# Swapping side chains on a minibinder for a Roadblock/LAMTOR2 protein

The target was a Roadblock/LAMTOR2 domain-containing protein from Parachela. Its binding site spanned the edge of a beta sheet and the helices on either side, with hydrophobic patches bordered by charged residues.

Target sequence: MMTTTKATRDMLDVDESEIDEILSRIKSHKGVLGVMVLTQDGVILRSTLDDETAASYASVVHDLVSRTRHGVRDLDPGNDLSFLRIRTKKHEIMVAPDRDYLLIVIQNPNAKEGQQEVLRVRSVQESDEDSDRIPK

Starting minibinder, 76 residues: SVMTFEEFLELLRNSSADDTPASSRALVAFLLSLAGSADDIEVEALFSRDGAGRKSPVDIIEEGLEESVAERRRRQ

Computed backbone of the complex, before any changes:
């Protein structure tokens, strides 16, 4: 008499739900503006950012990570990048590579509780819309 | 462990076998658009050996988020 095991499809479905829960938890940390998951090849699997902003960060971060990993492995093949932080005046970009994925988080570490900030890069429609808003 | 943006660019330049000037300029332009000045960019890179005991990416990120807040307070 043979027993059947559950198909791997159930494991894949649970894995996708688990990823979304993890991203929500990270997104709830102080000052987090966005969270992304990429493949090793730079393809976006998950993102909390709008598509244009996500694509811009993904392209740059993937290139940066790839160059950094190659440099380290050339000097010491048993060593690998585990964390990359780019600190700018307003934001921090953090990257934690995994075997199959890159986890990327953008943060304003000075954000006050209740403040909302939208992460945008290269806005082409930002010109007069803010000037039309009524102050107060 | 923390380096200036210029030190980081030098590291990348020395390590890349297929580096093109156009690719490097696009990367620099993007990072400068975020910071406004190369002097305002710092890079921290941490490395670890393969094997047991390596922290998960989620743990690393959550620790980094807390450290970022603490570091900004100390610089006040």
């Amino acid at each position: 008499m043979m027993t059947t095991t559950k198909a791997t499809r159930d494991m894949l479905d649970v894995d996708e739900s688990e990823i979304d829960e993890i991203l929500s938890r990270i997104k709830s940390h102080k000052g987090v503006l966005g969270v992304m998951v990429l493949t090793q090849d730079g393809v976006i699997l998950r993102s909390t950012l709008d598509d244009e902003t996500a694509a811009s960060y993904a392209s740059v971060v993937h290139d940066l990570v790839s160059r950094t990993r190659h440099g380290v492995r050339d000097l010491d093949p048993g060593n690998d990048l585990s964390f990359l932080r780019i600190r700018t005046k307003k934001h921090e970009i953090m990257v934690a590579p995994d075997r199959d994925y890159l986890l990327i988080v953008i943060q304003n570490p000075n954000a006050k509780e209740g403040q909302q900030e939208v992460l945008r890069v290269r806005s082409v429609q930002e010109s007069d819309e803010d000037s039309d808003r009524i102050p107060k | 462990s923390v380096m200036t943006f210029e030190e980081f660019l030098e590291l990348l330049r020395n390590s890349s076998a297929d580096d093109t000037p156009a690719s490097s300029r696009a990367l620099v332009a993007f990072l400068l658009s975020l910071a406004g000045s190369a002097d305002d960019i710092e890079v921290e890179a941490l490395f670890s050996r393969d094997g047991a005991g390596r922290k998960s990416p989620v743990d690393i990120i959550e620790e980094g988020l807390e450290e970022s807040v603490a570091e900004r307070r100390r610089r006040q």

All structures here were computed rather than measured, as was each judgment of whether a swap strengthened, weakened or preserved binding.

In the starting model, the binder's second strand paired with the target strand running from Asn79 to Arg87. Its first two helices lay against the target helix carrying Leu64, Arg67 and Thr68, while its third covered the target's Ile26, Met94 and Val105. Each variant was made from the best design so far, called the parent.

## E42I, E62V and S68N

When E42I, E62V and S68N were introduced, predicted binding was greatly weakened. In the parent, binder Glu42 and Glu62 formed salt bridges with target Arg87 and Arg25, which hydrophobic replacements cannot do. That loss may explain the result, but the variant could not be placed reliably on the target. The starting design remained the parent.

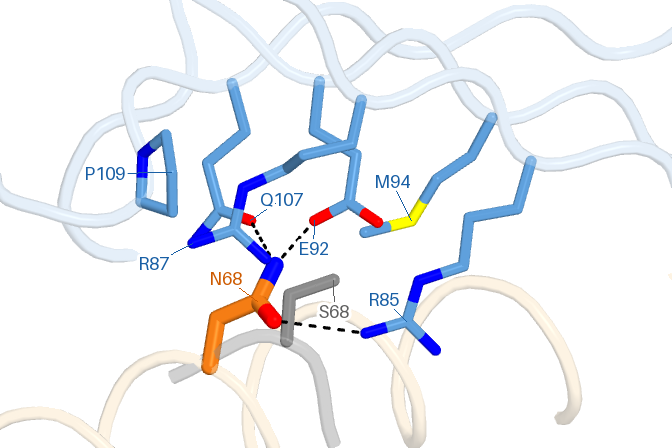
S68N among target residues including Arg85, Glu92 and Gln107, with the old side chain gray, the new one orange and the target's residues blue. Here and below, any dashes link polar atoms that lie close in one sampled model; the text goes by what most predictions agree on, which may be fewer bonds.

## S24E, F47Y and S68N

All told, the S24E, F47Y and S68N variant was predicted to bind about as well as the parent, which stayed. Binder position 24 lost its hydrogen bond to target Arg67, and Tyr47 traded the target's Thr68 and Leu81 for Asn79. Binder Asn68 kept hydrogen bonds to target Arg85 and Gln107 and switched another from Glu92 to Arg87. Its tolerance here cast suspicion on the earlier glutamate swaps.

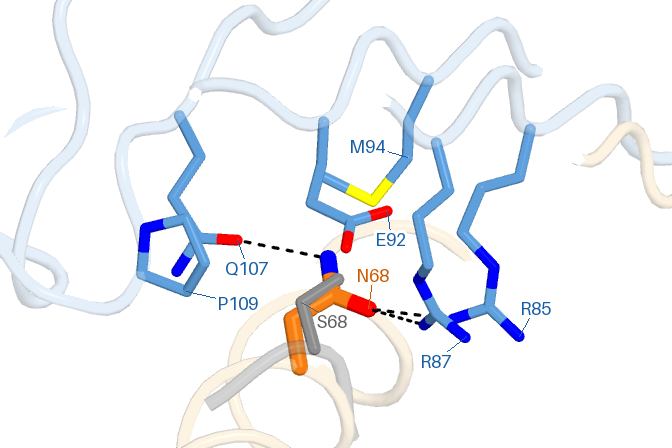
S68N beside target Arg85, Arg87, Glu92 and Gln107.

## L11F and I61M

With L11F and I61M, modelled binding improved relative to the parent. In the binder's first helix, Leu11 had made no consistent contact, whereas Phe11 reached target Thr68. In its third helix, Met61 kept isoleucine's hydrophobic neighbors and added target Val95. Both side chains plausibly filled space better, though neither was tested alone. Both were carried forward.

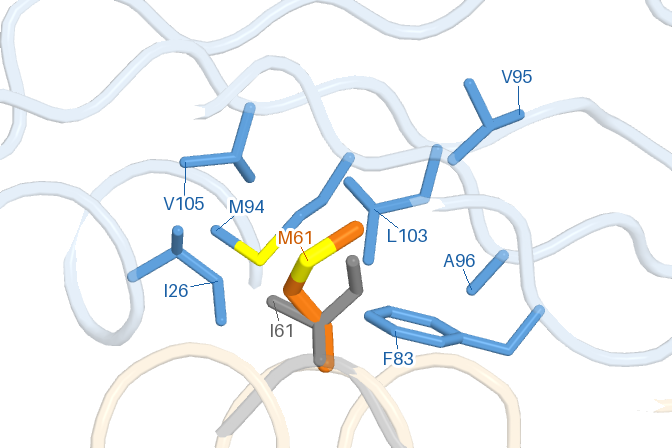
I61M amid target Ile26, Met94, Val95, Ala96, Leu103 and Val105.

## V43I, F47P and S48A

The V43I, F47P and S48A variant showed sharply reduced predicted binding and was discarded. All three swaps lay in the binder's pairing strand, where Val43 only grazed the target, Phe47 rested against target Thr68 and Val72, and Ser48 bonded to the backbone of target Asp80. No dependable complex emerged. Proline was the likeliest culprit, since it lacks a backbone NH and fits strands poorly.

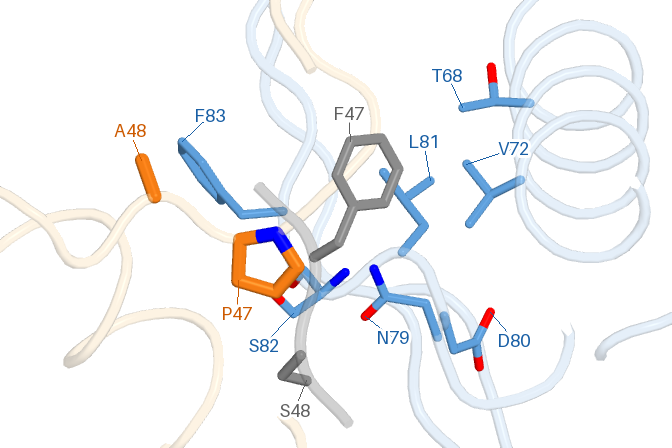
F47P and S48A, laid onto the earlier design's pose, near target Thr68, Val72, Asp80 and Leu81.

## R72Y

For R72Y, the computed verdict was a severely impaired binder, so the parent stayed. Late in the binder's third helix, Arg72 had formed a salt bridge with target Glu92 and hydrogen bonds to the backbone of target Thr88 and Lys89. Tyrosine could hardly reproduce that network, which this parent may have needed. The variant's placement was too uncertain to reveal new contacts.

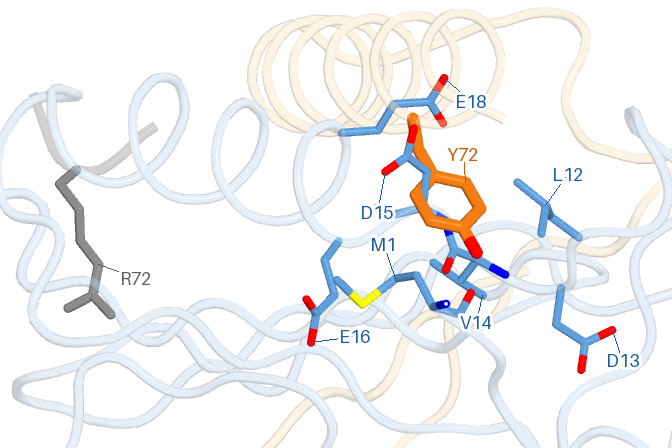
R72Y, laid onto the earlier design's pose, with target Met1, Leu12, Asp13, Val14, Asp15, Glu16 and Glu18.

## E44Q, E62K and L65F

Introducing E44Q, E62K and L65F weakened predicted binding, and none was kept. Binder Gln44 held target Arg85 with a hydrogen bond in place of a salt bridge. Binder Lys62 lost glutamate's hold on target Arg25 and His29, plausibly through charge repulsion. Binder Phe65 added target Val105 but lost a backbone hydrogen bond to Gln107. Removing acids beside target arginines again looked costly.

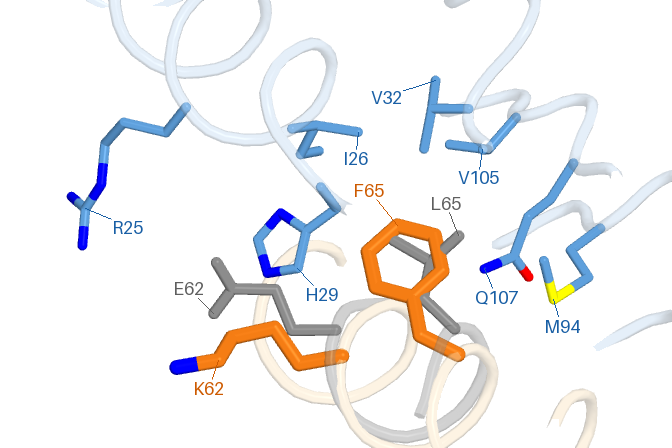
L65F and E62K near target Arg25, His29, Val105 and Gln107.

## S68A

Overall, the S68A variant was predicted to bind more strongly, and it became the parent. In the binder's third helix, Ser68 had hydrogen-bonded to target Arg85, Glu92 and Gln107. Alanine gave up those bonds and nestled against target Glu92 and Pro109. It favors helices and is cheaper to bury than serine, which may have outweighed the lost bonds.

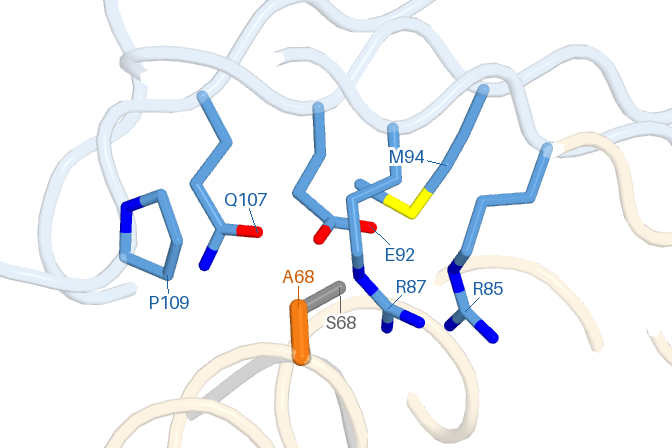
S68A beside target Arg85, Glu92, Gln107 and Pro109.

## R72N

With R72N, computed binding deteriorated relative to the parent, and the swap was dropped. Binder Asn72 still touched target Pro109 and Asn110 and hydrogen-bonded to the latter. Being short and neutral, however, it lost arginine's salt bridge to target Glu92 and its bonds to the nearby target backbone, apparently a poor trade.

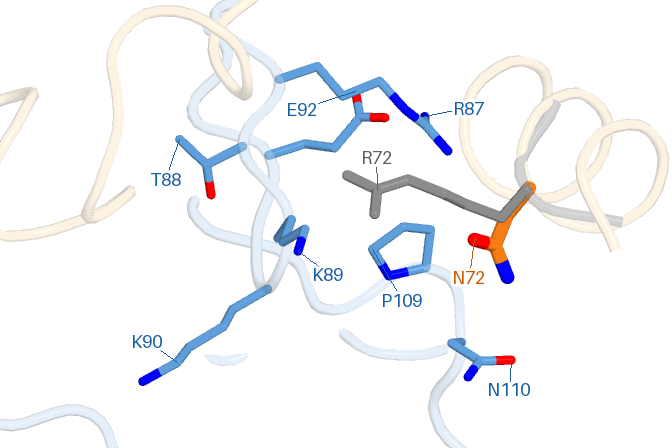
R72N near target Thr88, Lys89, Glu92, Pro109 and Asn110.

## L46I

The L46I variant showed essentially unchanged predicted binding and was not adopted. In the binder's strand, isoleucine preserved leucine's backbone bonds to target Ser82 and Phe83 and still leaned on Phe83. Backbone pairing seemed to do much of the work here.

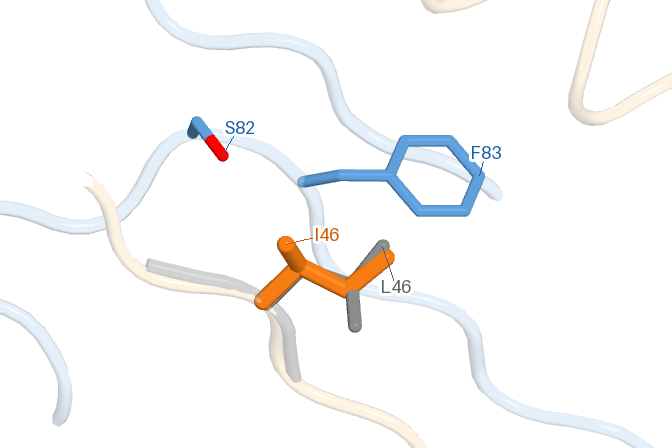
L46I alongside target Ser82 and Phe83.

## A45I, D50R and R72Y

For A45I, D50R and R72Y, the computed verdict was an improved binder, and all three were carried forward. In the binder's strand, Ile45 reached target Thr68, where alanine had made only glancing contacts. In the following loop, Asp50 had sat near the like-charged target Asp80. Arginine formed a salt bridge with it instead, despite approaching target Arg73.

Binder Tyr72 lay against target Pro109 and Asn110 without arginine's polar network. R72Y alone had been very damaging, so its companions may have compensated, or the intervening S68A may have changed its setting. No single swap could claim the gain.

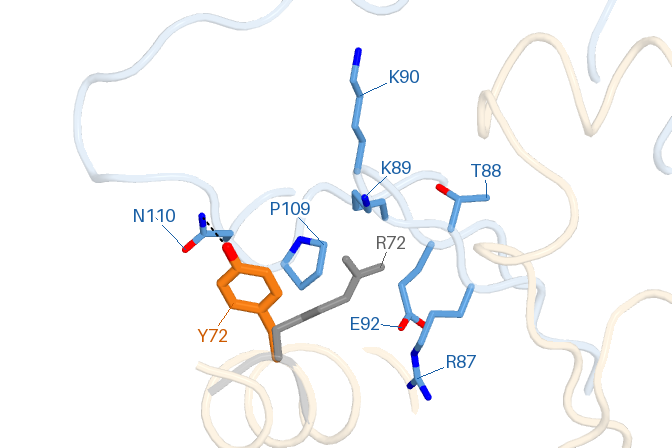
R72Y near target Arg87, Glu92, Pro109 and Asn110.

## E66I

When E66I was introduced, predicted binding was left essentially unchanged, and the parent stayed. Glu66, in the binder's third helix, had only brushed target His29. Isoleucine made fuller contact with that ring, but the extra packing apparently counted for little.

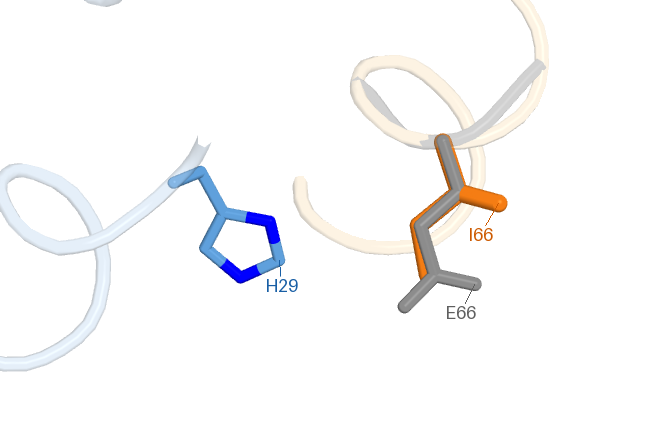
E66I next to target His29.

## L46F, F47I and R49H

Taken together, L46F, F47I and R49H gave a variant expected to bind more weakly, and it was set aside. Binder strand positions 46 and 47 kept their target partners. The clearest change was at binder position 49, where histidine, usually neutral, lost arginine's salt bridge to target Asp76. That was a plausible cause, though not an isolated one.

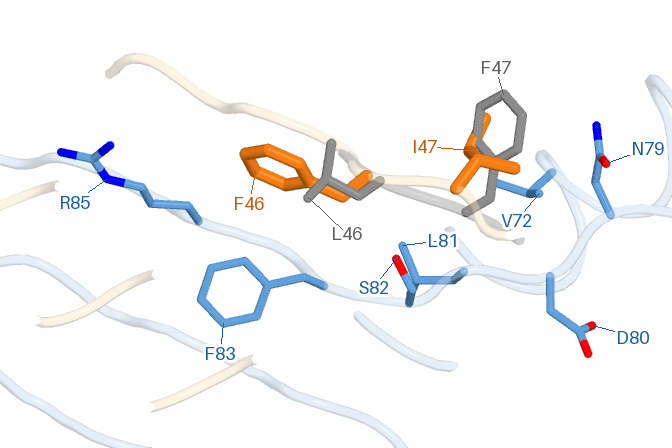
L46F and F47I near target Val72, Asn79, Ser82 and Phe83.

## L12I, E44V and R54M

With L12I, E44V and R54M, modelled binding fell steeply, and the parent was retained. Binder Ile12 still touched target Arg67. Binder Val44 kept its backbone pairing with target Arg85 but lost the salt bridge, and the binder's loop residue 54 no longer bonded to the backbone of target Leu81 and Pro97. Stripping out these polar anchors probably did the harm.

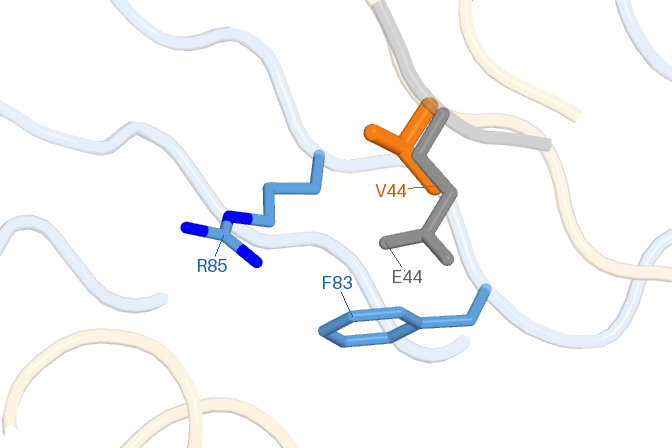
E44V beside target Phe83 and Arg85.

## M61F and E67G

The M61F and E67G variant showed greatly reduced predicted binding and was dropped. Binder Phe61 gained target His29 but lost methionine's contacts with Phe83, Val95, Ala96 and Leu103, suggesting that a rigid ring fitted the pocket poorly. Binder Glu67 had scarcely engaged the target, but glycine there may have destabilized the third helix.

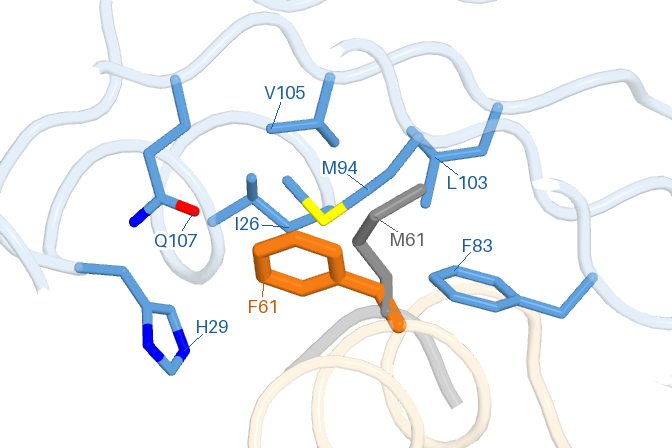
M61F among target Ile26, His29, Phe83, Met94 and Val105.

## E67D

For E67D, the computed verdict was an equivalent binder, so the parent stood. Both acids at binder position 67 only skimmed target Arg85, and shortening the side chain presumably left little to lose.

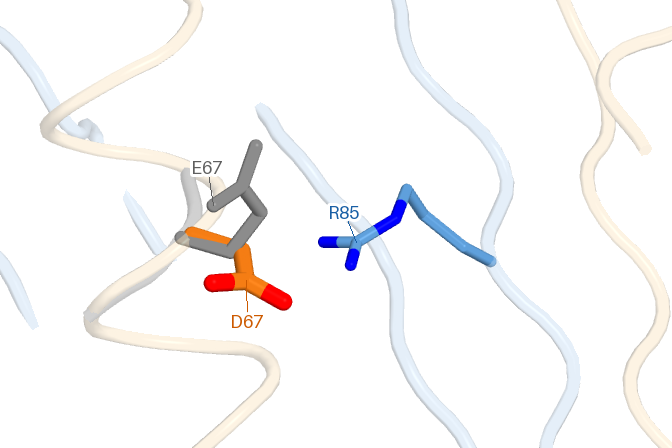
E67D next to target Arg85.

## A17Y, S23D and A68W

When A17Y, S23D and A68W entered the parent, predicted binding was much weaker, and all were rejected. In a binder loop, Tyr17 added contact with target Ser66, while binder positions 23 and 24 lost their hydrogen bonds to target Arg67. Binder Trp68 reached beyond target Glu92 to Arg87, Gln107 and Pro109, and binder Glu42 lost its salt bridge to that arginine. The added bulk may have displaced more useful interactions.

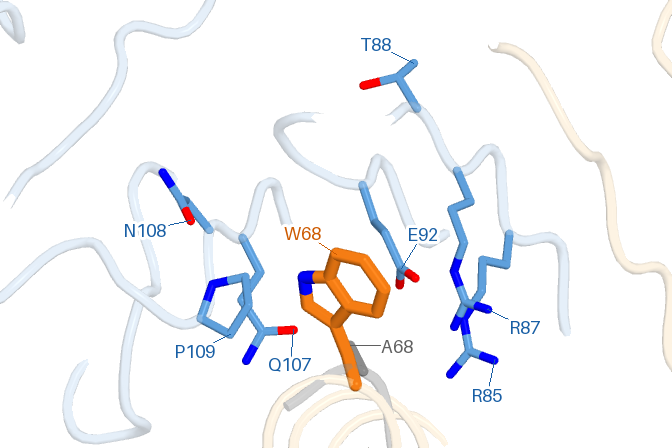
A68W among target Arg87, Glu92, Gln107 and Pro109.

## F8W

All told, the F8W variant was predicted to bind more weakly and was not kept. In the binder's first helix, Phe8 had rested on target Leu64 and Leu84. Tryptophan kept the former but exchanged the latter for Ile86, hinting that the larger ring sat less comfortably in this hydrophobic patch.

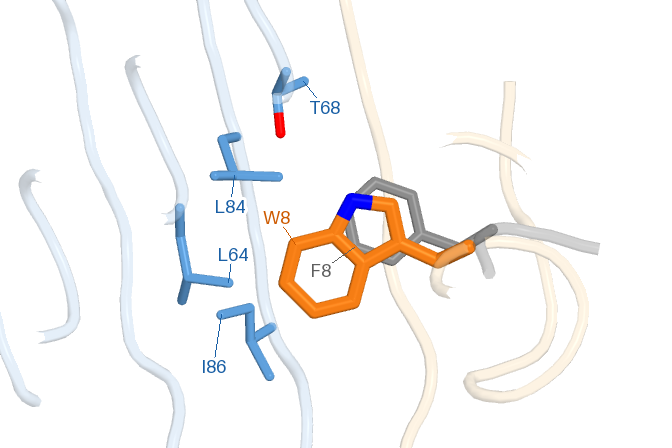
F8W near target Leu64, Thr68, Leu84 and Ile86.

## F8L, A35R and L46K

With F8L, A35R and L46K, computed binding deteriorated sharply, leaving the parent in place. Binder Leu8 lost target Leu84 and hardly reached Leu64, while Arg35, in the binder's second helix, lost alanine's contact with target Thr88. Binder Lys46 preserved leucine's contacts, so the other two swaps seemed the likelier causes.

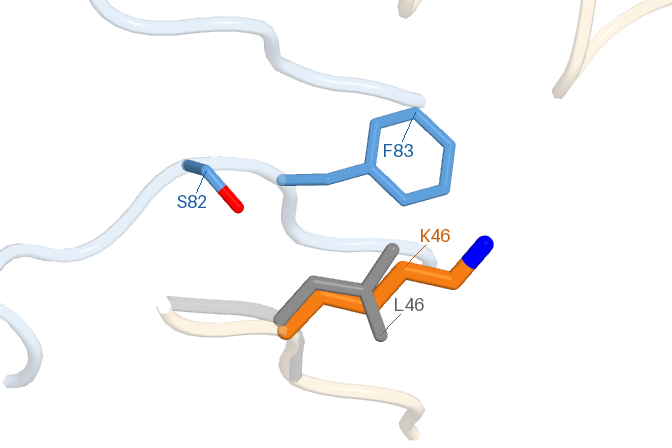
L46K alongside target Ser82 and Phe83.

## The resulting design

The best design carried L11F, A45I, D50R, I61M, S68A and R72Y. It was predicted to bind far better than the start, with a confidently modelled interface.

Final sequence: SVMTFEEFLEFLRNSSADDTPASSRALVAFLLSLAGSADDIEVEILFSRRGAGRKSPVDIMEEGLEEAVAEYRRRQ

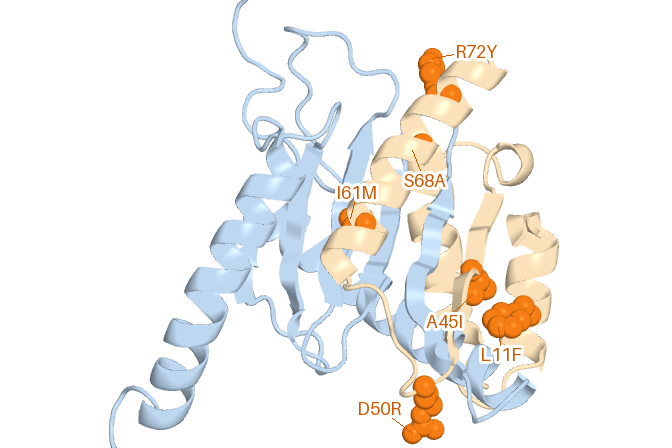
The whole final complex, with the target pale blue, the binder pale orange and side chains that differ from the start as orange spheres.

## What this target wants from a binder

The predictions favored a binder strand paired with the target's sheet edge through the backbones of positions 42, 44, 46 and 48. Complementary charges surrounded it: binder Glu42, Glu44 and Glu62 faced target Arg87, Arg85 and Arg25, while binder Arg49 and Arg50 faced target Asp76 and Asp80. Binder Ser23 and Ser24 held target Arg67, and binder Arg54 gripped the target's backbone.

On the hydrophobic surfaces, the models preferred a matched size. On one side, that meant binder Phe8, Phe11 and Ile45 near target Leu64 and Thr68. On the other, it meant flexible Met61, Leu65 and small Ala68 along the binder's third helix. Of these, only positions 8 and 68 were tested by single swaps. Binder position 72 depended on context, since replacing its arginine alone hurt, yet tyrosine was accepted in combination.

The predictions argued against proline in the pairing strand, glycine in the third helix, bulky rings at binder positions 61 and 68, and removing salt bridges along the strand or at position 62, although those warnings came from combined swaps. Modest changes at binder positions 46, 66 and 67 were tolerated but brought no predicted gain.